The starting design was a 94-residue minibinder that laid the face of its four-stranded sheet against a DUF6795 domain-containing protein from Teredinibacter sp. KSP-S5-2. Nothing here was measured: the structures were predicted, and every effect reported rests on a computed assessment of the interface.

Target sequence: MSMLFPKKVCLFSGFTGQITFEGKPLPNVRVKRSYSFENKHTEEETTTDDQGYFTFESAWAKTRAPFIAQFVVEQHIYVYYQETEYQVWSAGKLLENEFGEFGEGVERLKSFSCELTEEIRSLRLRPGLALTNCRWE

Starting binder: MDIEIVIFTEEIENGLLIVVFVFGPEDFNVEDLKKKISDSDIYVSSIAASDDIAMIFIRIKSKNPKELEKGKKKVKKILKKFKKKVKKKLKKKQ

Structure prediction before any mutation:
């Protein structure tokens, strides 16, 4: 093996989302995302703006993982409101591309929102799985 | 109505990540499964669950490939026993 082209993989796609409670945007609440890949755990925090929006940038890594290694990133998003931790997103990201945690062929999100009073539901993506009370387009 | 378990494995430096998707009937005991999997070298890093589905992230810490394989086999055996237990419980509920 004489060629070492580490590939760039997306660990967590970047997007802007809105946090609501009982249909009302929540300003100035803490939002934490975490992801684990190749024995490294990363946490990032932000706060929502006056309209309840938060933003994270895409997280990238370079890897020389063997062809036979499965790509999996453990992803979570937490929202902290009134001393309660809401786990609004949990996913096993199986695709290496940006927005791959939302399914094959997704190139961008038009919207992302999480209503904290909604129950967590399962979304079976191709490939992958998300347990979330968030919605996106 | 049936229970289904799907497993994904990623080799990592000095360890293994196992992601387990459990699809099944409502009211299965994910916390009992977490307790059975946990060991000195095997631990559940997180669980996400709703009604009839769970996603379990399991890590095995070892520098020894033989110990990683042994741990992986142990996790698979525990999952098989869990699946059988759930199937028996469903048959008793009419």
């Amino acid at each position: 093996m004489s060629m070492l082209f580490p590939k760039k993989v997306c660990l967590f796609s970047g997007f802007t989302g809105q946090i609501t409670f009982e249909g009302k945007p929540l300003p100035n609440v803490r939002v934490k995302r975490s992801y684990s890949f190749e024995n490294k755990h990363t946490e990032e925090e932000t706060t929502t703006d006056d309209q309840g929006y938060f933003t994270f940038e895409s997280a990238w890594a370079k890897t020389r993982a063997p062809f036979i290694a499965q790509f999996v990133v453990e992803q979570h998003i937490y929202v902290y409101y009134q001393e309660t931790e809401y786990q609004v997103w949990s996913a096993g990201k199986l695709l290496e591309n940006e927005f791959g945690e939302f399914g094959e062929g997704v190139e961008r999100l038009k919207s992302f929102s999480c209503e904290l009073t909604e129950e967590i539901r399962s979304l079976r993506l191709r490939p992958g799985l998300a347990l979330t009370n968030c919605r996106w387009e | 109505m049936d229970i289904e378990i799907v497993i994904f494995t990623e080799e990592i430096e000095n360890g293994l990540l196992i992601v387990v998707f459990v699809f099944g009937p409502e009211d299965f005991n994910v916390e009992d499964l977490k307790k059975k999997i946990s060991d000195s070298d095997i631990y559940v890093s997180s669980i996400a669950a709703s009604d009839d589905i769970a996603m379990i992230f399991i890590r095995i810490k070892s520098k020894n490939p033989k110990e990683l394989e042994k741990g992986k086999k142990k996790v698979k055996k525990i999952l098989k026993k869990f699946k059988k237990k759930v199937k028996k419980k469903l048959k008793k509920k009419q």

The binder's first strand ran past the target's Phe37, Glu38, Asn39, Gln70, Val72 and Leu94. Its second strand reached across the target's Val72, Leu129 and Arg124. From the third and fourth strands, the binder's Ser45, Ser46 and Arg59 made polar contacts with the target's Glu74, while its Ile53 and Met55 lay against the target's Leu129 and Leu131. This design was the first baseline, the best so far against which each round was judged.

The first round made Val19Leu and Phe21Glu on the binder's second strand, where valine had touched the target's Val72 and phenylalanine its Leu129. The modelled interface improved greatly, and the pair became the baseline. Both new residues kept those partners, while the binder's Leu17 reached Val72 and its Arg59 gained a hydrogen bond to the target's Glu38 backbone. Leucine may have filled the space better, or glutamate may have suited a partly exposed site, but their contributions could not be separated.

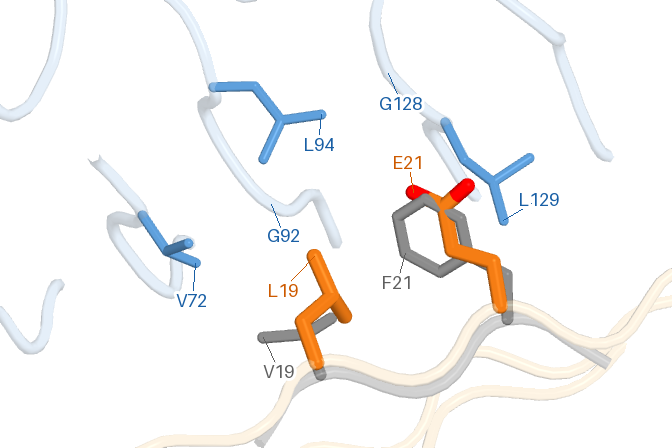
Phe21Glu and Val19Leu near the target's Val72, Gly128 and Leu129, with old side chains gray, new ones orange and target residues blue. Dashes in these pictures mark polar contacts in a single prediction; a bond that most other predictions lack is treated as absent in the text.

Round two combined Glu4Asp, Leu19Asn and Phe23Tyr. Glu4 had formed a salt bridge with the target's Arg124, Leu19 had rested on its Val72, and Phe23 had covered its Arg124 and Leu129. The variant was expected to be a much weaker binder and was dropped. It could not be placed reliably on the target. A polar amide against a valine was a plausible cause, though not an isolated one.

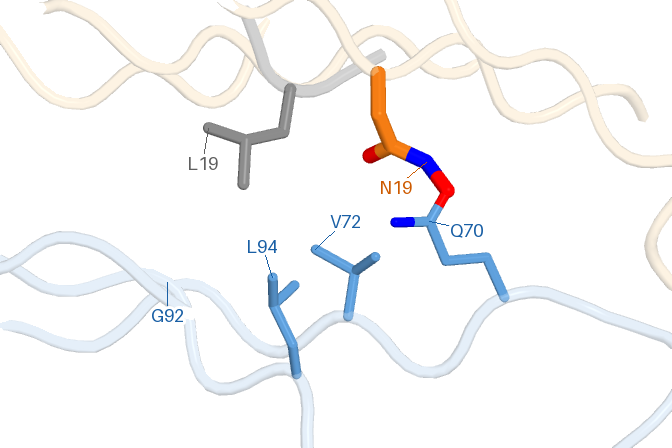
Leu19Asn beside the target's Gln70, Val72, Gly92 and Leu94.

Next came Glu21Met, Phe23Tyr and Ala49Trp. The first two positions shared the target's Leu129, with Phe23 also on Arg124, and Ala49 on the third strand only grazed Leu131. Together they were expected to hurt badly, so the baseline stood. Methionine still met Leu129, tyrosine kept only Arg124, and tryptophan added no real packing despite its bulk. The binder's Arg59 also lost its backbone hydrogen bond, but no single culprit emerged.

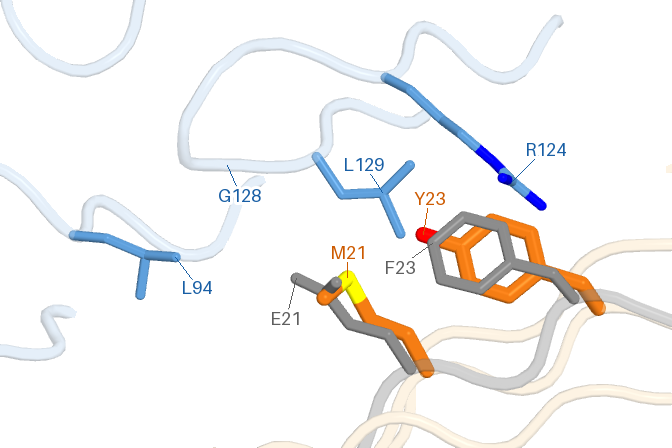
Phe23Tyr and Glu21Met with the target's Arg124, Gly128 and Leu129.

Round four made Glu21Leu alone, replacing the glutamate that lay against the target's Leu129. The modelled interface deteriorated sharply, and glutamate stayed. Leucine touched the same partner, but farther away the binder's Glu4 lost its salt bridge and its Glu10 lost a hydrogen bond to the target's Val72 backbone. Apparently position 21 needed more than a hydrophobic match, and its polar tip may have helped seat the sheet.

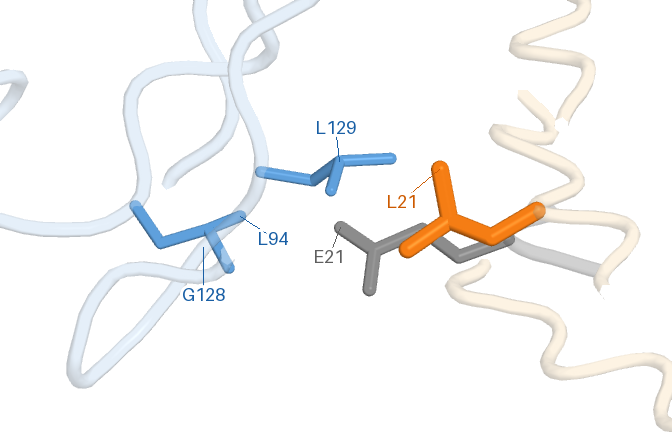
Glu21Leu beside the target's Leu94, Gly128 and Leu129.

Leu19Lys and Phe57Leu followed. Leu19 had been in contact with the target's Val72, and Phe57, on the fourth strand, with its Glu74 and Gly92. A far weaker binder was expected, and neither substitution was kept. No trustworthy arrangement of the complex emerged. As with asparagine, a polar group at position 19 probably sat poorly against valine, although removing the ring at 57 could also have mattered.

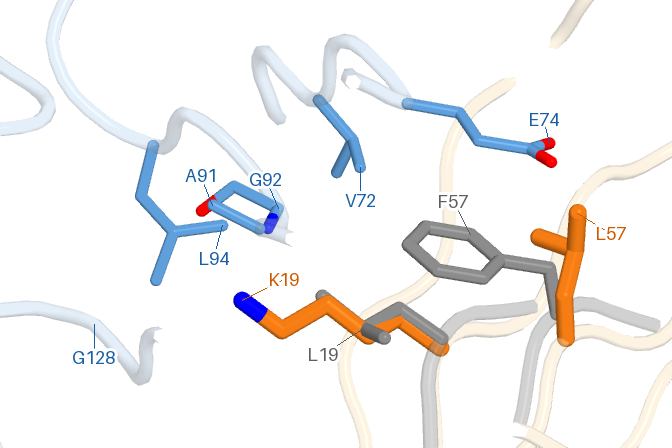
Phe57Leu and Leu19Lys, laid onto the earlier design's pose, near the target's Val72, Glu74 and Gly92.

Round six introduced Ala49Gly and Arg59Gly. The alanine had hardly reached the target's Leu131, whereas the arginine had bonded to its Glu38 backbone and paired with its Glu74. The substitutions were expected to hurt and were discarded. The binder docked differently, with Gly49 still brushing Leu131 and Gly59 holding nothing consistently. Losing the arginine's polar anchoring seemed the likelier cause, though glycines also tend to destabilize strands.

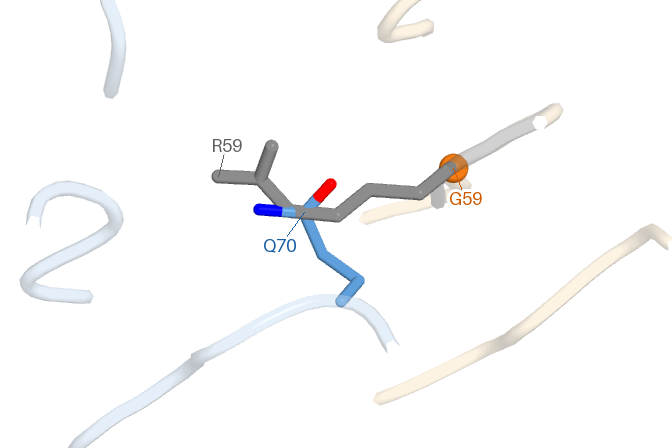
Arg59Gly near the target's Gln70, with the old binder laid onto the new pose.

In round seven the substitutions were Glu10Leu, Glu21Ala and Ser46Leu. Glu10 had lain against the target's Gln70 and Val72 and bonded to the latter's backbone, Glu21 had touched Leu129, and Ser46 had bonded to Glu74. The modelled interface deteriorated severely, leaving the baseline unchanged. The binder had no dependable position, perhaps because none of the replacement side chains could form hydrogen bonds.

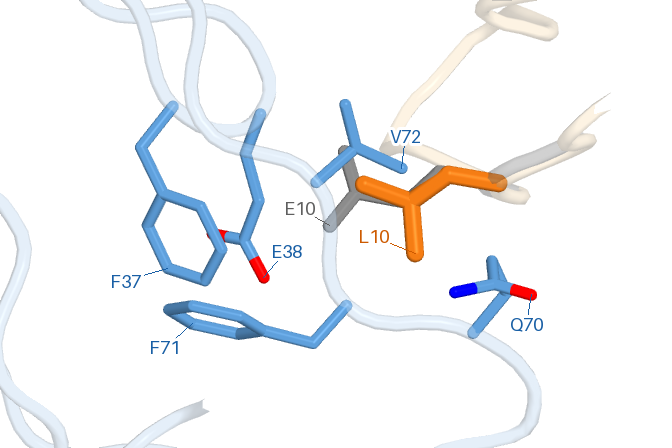
Glu10Leu, laid onto the earlier design's pose, among the target's Phe37, Glu38, Gln70 and Val72.

Round eight made Glu10Gln, at the same first-strand position beside the target's Gln70 and Val72. This was expected to help, and it entered the baseline. Glutamine stayed against Val72 and formed a hydrogen bond to the Gln70 backbone. An amide has the reach of glutamate but can donate to a backbone carbonyl, and it carries no charge near the target's Glu38. Either feature could have explained the gain.

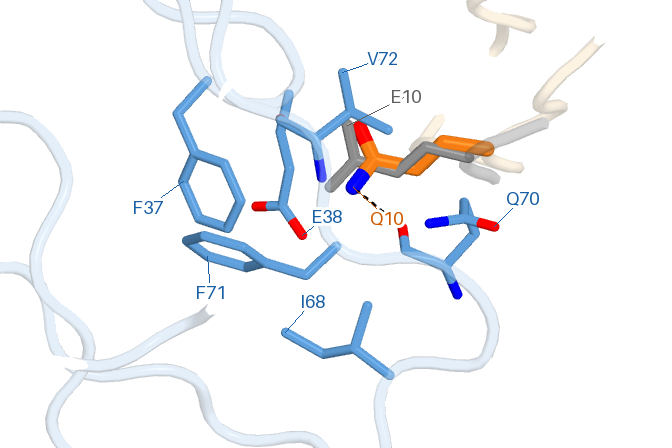
Glu10Gln with the target's Glu38, Gln70, Phe71 and Val72.

Ile3Val and Ser45Glu came next. Ile3, in a loop, had no lasting contact, while Ser45 had been hydrogen-bonded to the target's Glu74. The result was expected to be a much weaker binder and was set aside. Val3 remained out of contact, but Glu45 placed a negative charge close to Glu74, and the salt bridge from the binder's Arg59 disappeared. Repulsion between the carboxylates was the most natural reading.

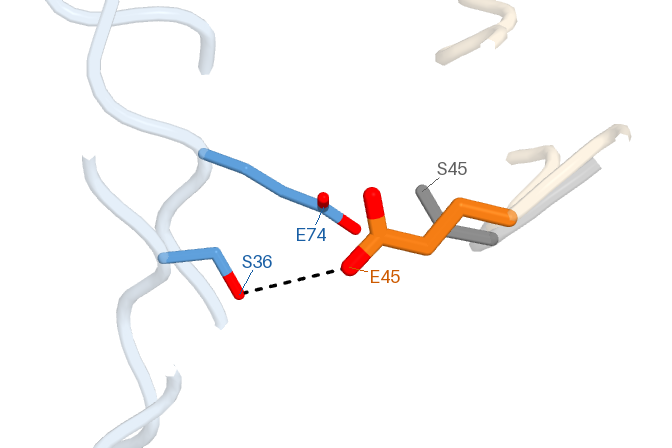
Ser45Glu beside the target's Ser36 and Glu74.

Round ten brought together Glu13Leu, Phe57Tyr and Arg59Tyr. The backbone of loop residue Glu13 had bonded to the target's Asn39, Phe57 had lain on Glu74 and Gly92, and Arg59 had linked Glu38 and Glu74. The modelled interface deteriorated markedly, and the baseline held. In an altered pose, Leu13 lost contact, Tyr57 bonded to the backbones of the target's Gly92 and Leu129, and Tyr59 lay on its Ala69 and Gln70. Both variants lacking Arg59 had now docked differently, suggesting that it helped set the register.

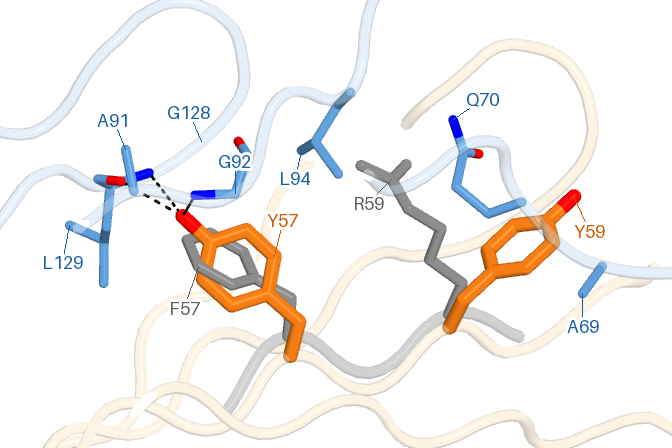
Phe57Tyr and Arg59Tyr near the target's Ala69, Gln70, Gly92 and Leu129, with the old binder laid onto the new pose.

Phe8Asn then replaced a first-strand ring that had rested on the target's Gln70 and Leu94. It was expected to hurt considerably, and phenylalanine was retained. Asparagine still touched both residues and even added a hydrogen bond to Gln70. That bond was apparently a poor trade for a broad nonpolar surface against Leu94.

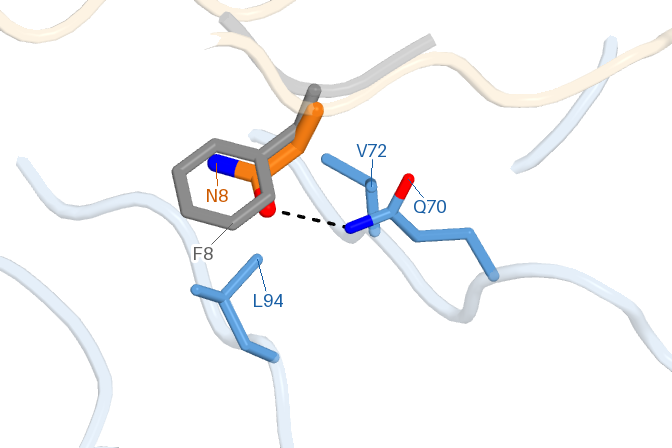
Phe8Asn with the target's Gln70, Val72 and Leu94.

Round twelve made Glu4Asp alone, shortening the side chain that paired with the target's Arg124. The modelled interface was essentially unchanged, and the baseline kept glutamate. Aspartate made no persistent contact, so this salt bridge appeared dispensable. That also made Glu4Asp an unlikely sole cause of the loss in round two.

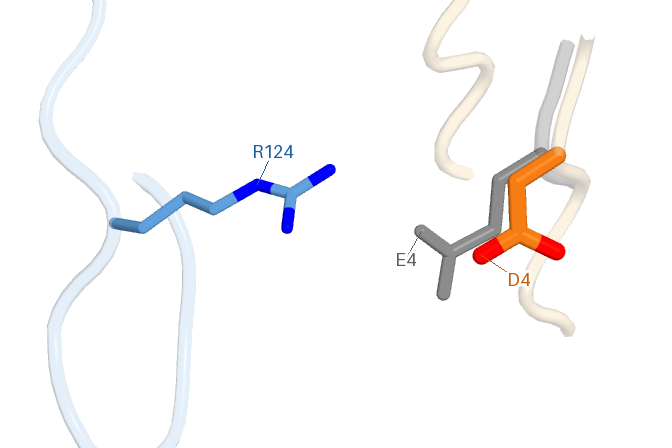
Glu4Asp and the target's Arg124.

Round thirteen combined Glu21Phe, Ser50Lys and Phe57Leu. Glu21 had touched the target's Leu129, Ser50 had skimmed Ile120, Ser122 and Leu131, and Phe57 had covered Glu74 and Gly92. This variant was expected to bind far more weakly and was not kept. Phe21 spread over the target's Gly92, Gly128 and Leu129, Lys50 formed a salt bridge with Glu119, and Leu57 kept only Glu74. Meanwhile the binder's Glu13, Leu17 and Ser45 lost their contacts, so the local gains may have come at the cost of the overall fit.

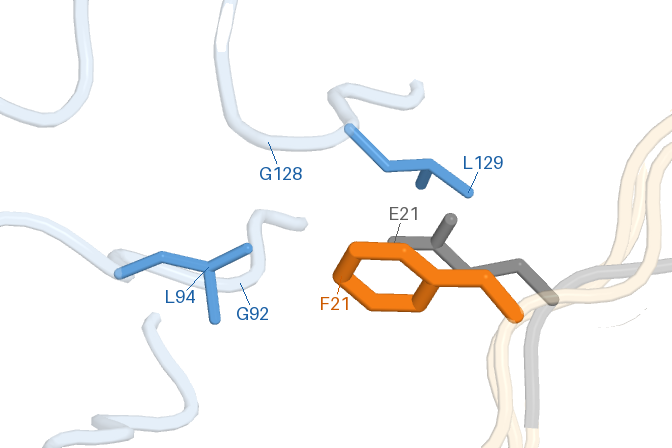
Glu21Phe among the target's Gly92, Leu94, Gly128 and Leu129.

Ile53Ala, Met55Leu and Lys76Glu were tried next. On the fourth strand, Ile53 had touched the target's Ser122 and Leu129, and Met55 its Ser90, Ala91, Leu129 and Leu131. The binder's Lys76, on its second helix, had no steady partner. A stronger binder was expected, and all three joined the baseline. Ala53 kept only Leu129, Leu55 retained methionine's partners, and Glu76 stayed clear. The binder's Glu21 now touched the target's Gly128 and bonded to the Leu129 backbone, and its Ser50 settled onto Ile120. Less bulk may have let the sheet sit closer, though no substitution was tested alone.

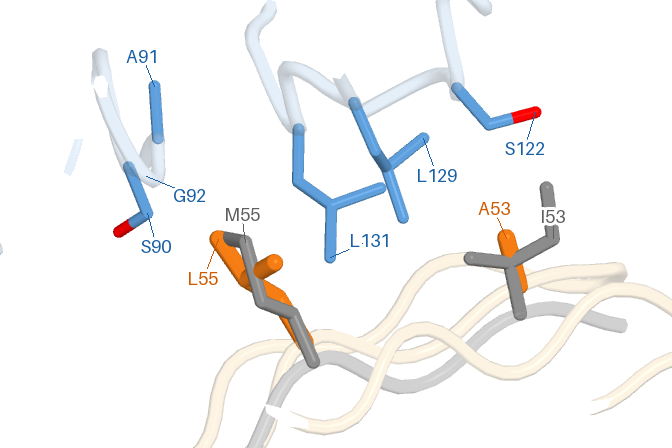
Met55Leu and Ile53Ala against the target's Ser90, Ala91, Ser122, Leu129 and Leu131.

Round fifteen paired Phe23Tyr, at the ring over the target's Arg124 and Leu129, with Ala49Ser, at a residue only just reaching Ile120 and Leu131. The pair was expected neither to help nor to hurt, and the baseline stayed. Both residues kept their contacts, so the added hydroxyls seemed to be tolerated. Tyr23 was therefore probably not the main problem in rounds two and three.

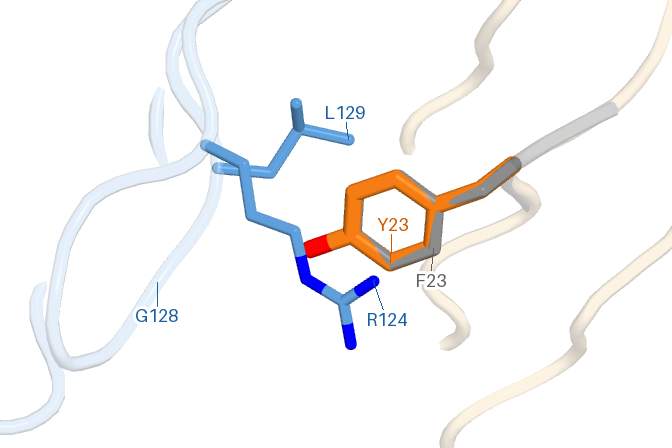
Phe23Tyr with the target's Arg124, Gly128 and Leu129.

Leu17Phe enlarged a second-strand residue lying on the target's Val72. The modelled interface held about level, and leucine was kept. The ring still met Val72, and the binder's Phe57 gained the target's His76 and Ala91. However, the binder's Gln10 lost its packing on Val72, and its Ser46 and Arg59 let go of Glu74. The gains and losses may simply have cancelled.

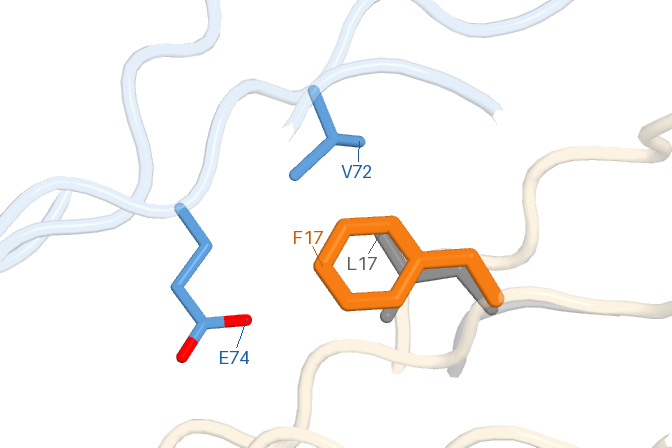
Leu17Phe beside the target's Val72 and Glu74.

Round seventeen made Gln10Tyr, Phe23Asp and Ala48Phe. Gln10 had bonded to the backbones of the target's Gln70 and Val72, Phe23 had covered Arg124 and Leu129, and Ala48 had touched Leu131. The combination was expected to hurt and was left behind. The pose shifted, with Tyr10 packing on the target's Gln70, Val72 and Leu94 without those bonds, Asp23 scarcely reaching Ser122, and Phe48 spreading over Gln87, Ser90, Ile120 and Leu131. The binder's Phe8 lost its partners, suggesting that the added bulk displaced useful packing.

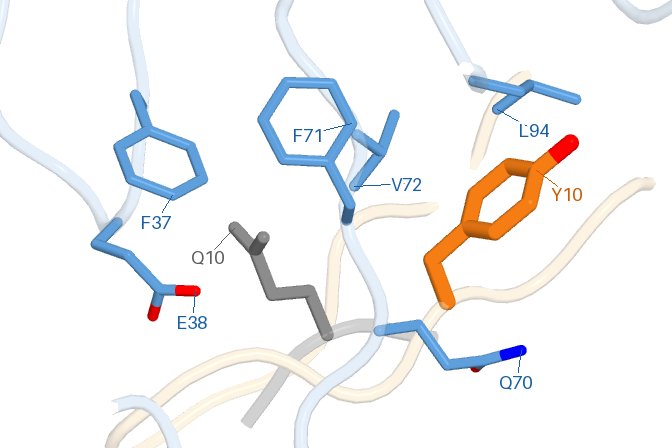
Gln10Tyr among the target's Glu38, Gln70, Val72 and Leu94.

The best design was the one from round fourteen, carrying Glu10Gln, Val19Leu, Phe21Glu, Ile53Ala, Met55Leu and Lys76Glu. Its interface was confidently modelled, and it was expected to be a much stronger binder than the start.

Final binder: MDIEIVIFTQEIENGLLILVEVFGPEDFNVEDLKKKISDSDIYVSSIAASDDAALIFIRIKSKNPKELEKGKKKVEKILKKFKKKVKKKLKKKQ

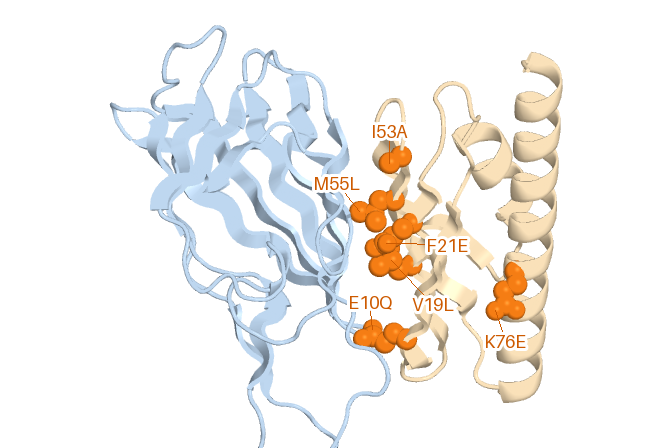
The final complex, with the target pale blue, the binder pale orange and the side chains that differ from the start as orange spheres.

Taken together, the predictions favored a sheet with nonpolar patches and well-placed polar groups. They favored the binder's Phe8 over the target's Leu94, leucines at 17 and 19 against Val72, and glutamine at 10 for the Gln70 and Val72 backbone. Near the target's Leu129 and Leu131, the preferred binder had glutamate at 21, an aromatic ring at 23, and alanine with leucine at 53 and 55. Around the target's Glu74 it kept serines at 45 and 46, Phe57 and Arg59, although these were changed only in combinations and their bonds to Glu74 were not all indispensable. The salt bridge to the target's Arg124 mattered little.

The predictions argued most directly against asparagine at binder position 8 and leucine at 21. With less certainty, they disfavored other nonpolar residues at 21, polar residues at 19, an acid facing the target's Glu74, removal of Arg59, and extra bulk that gained local contacts while unseating the rest of the sheet.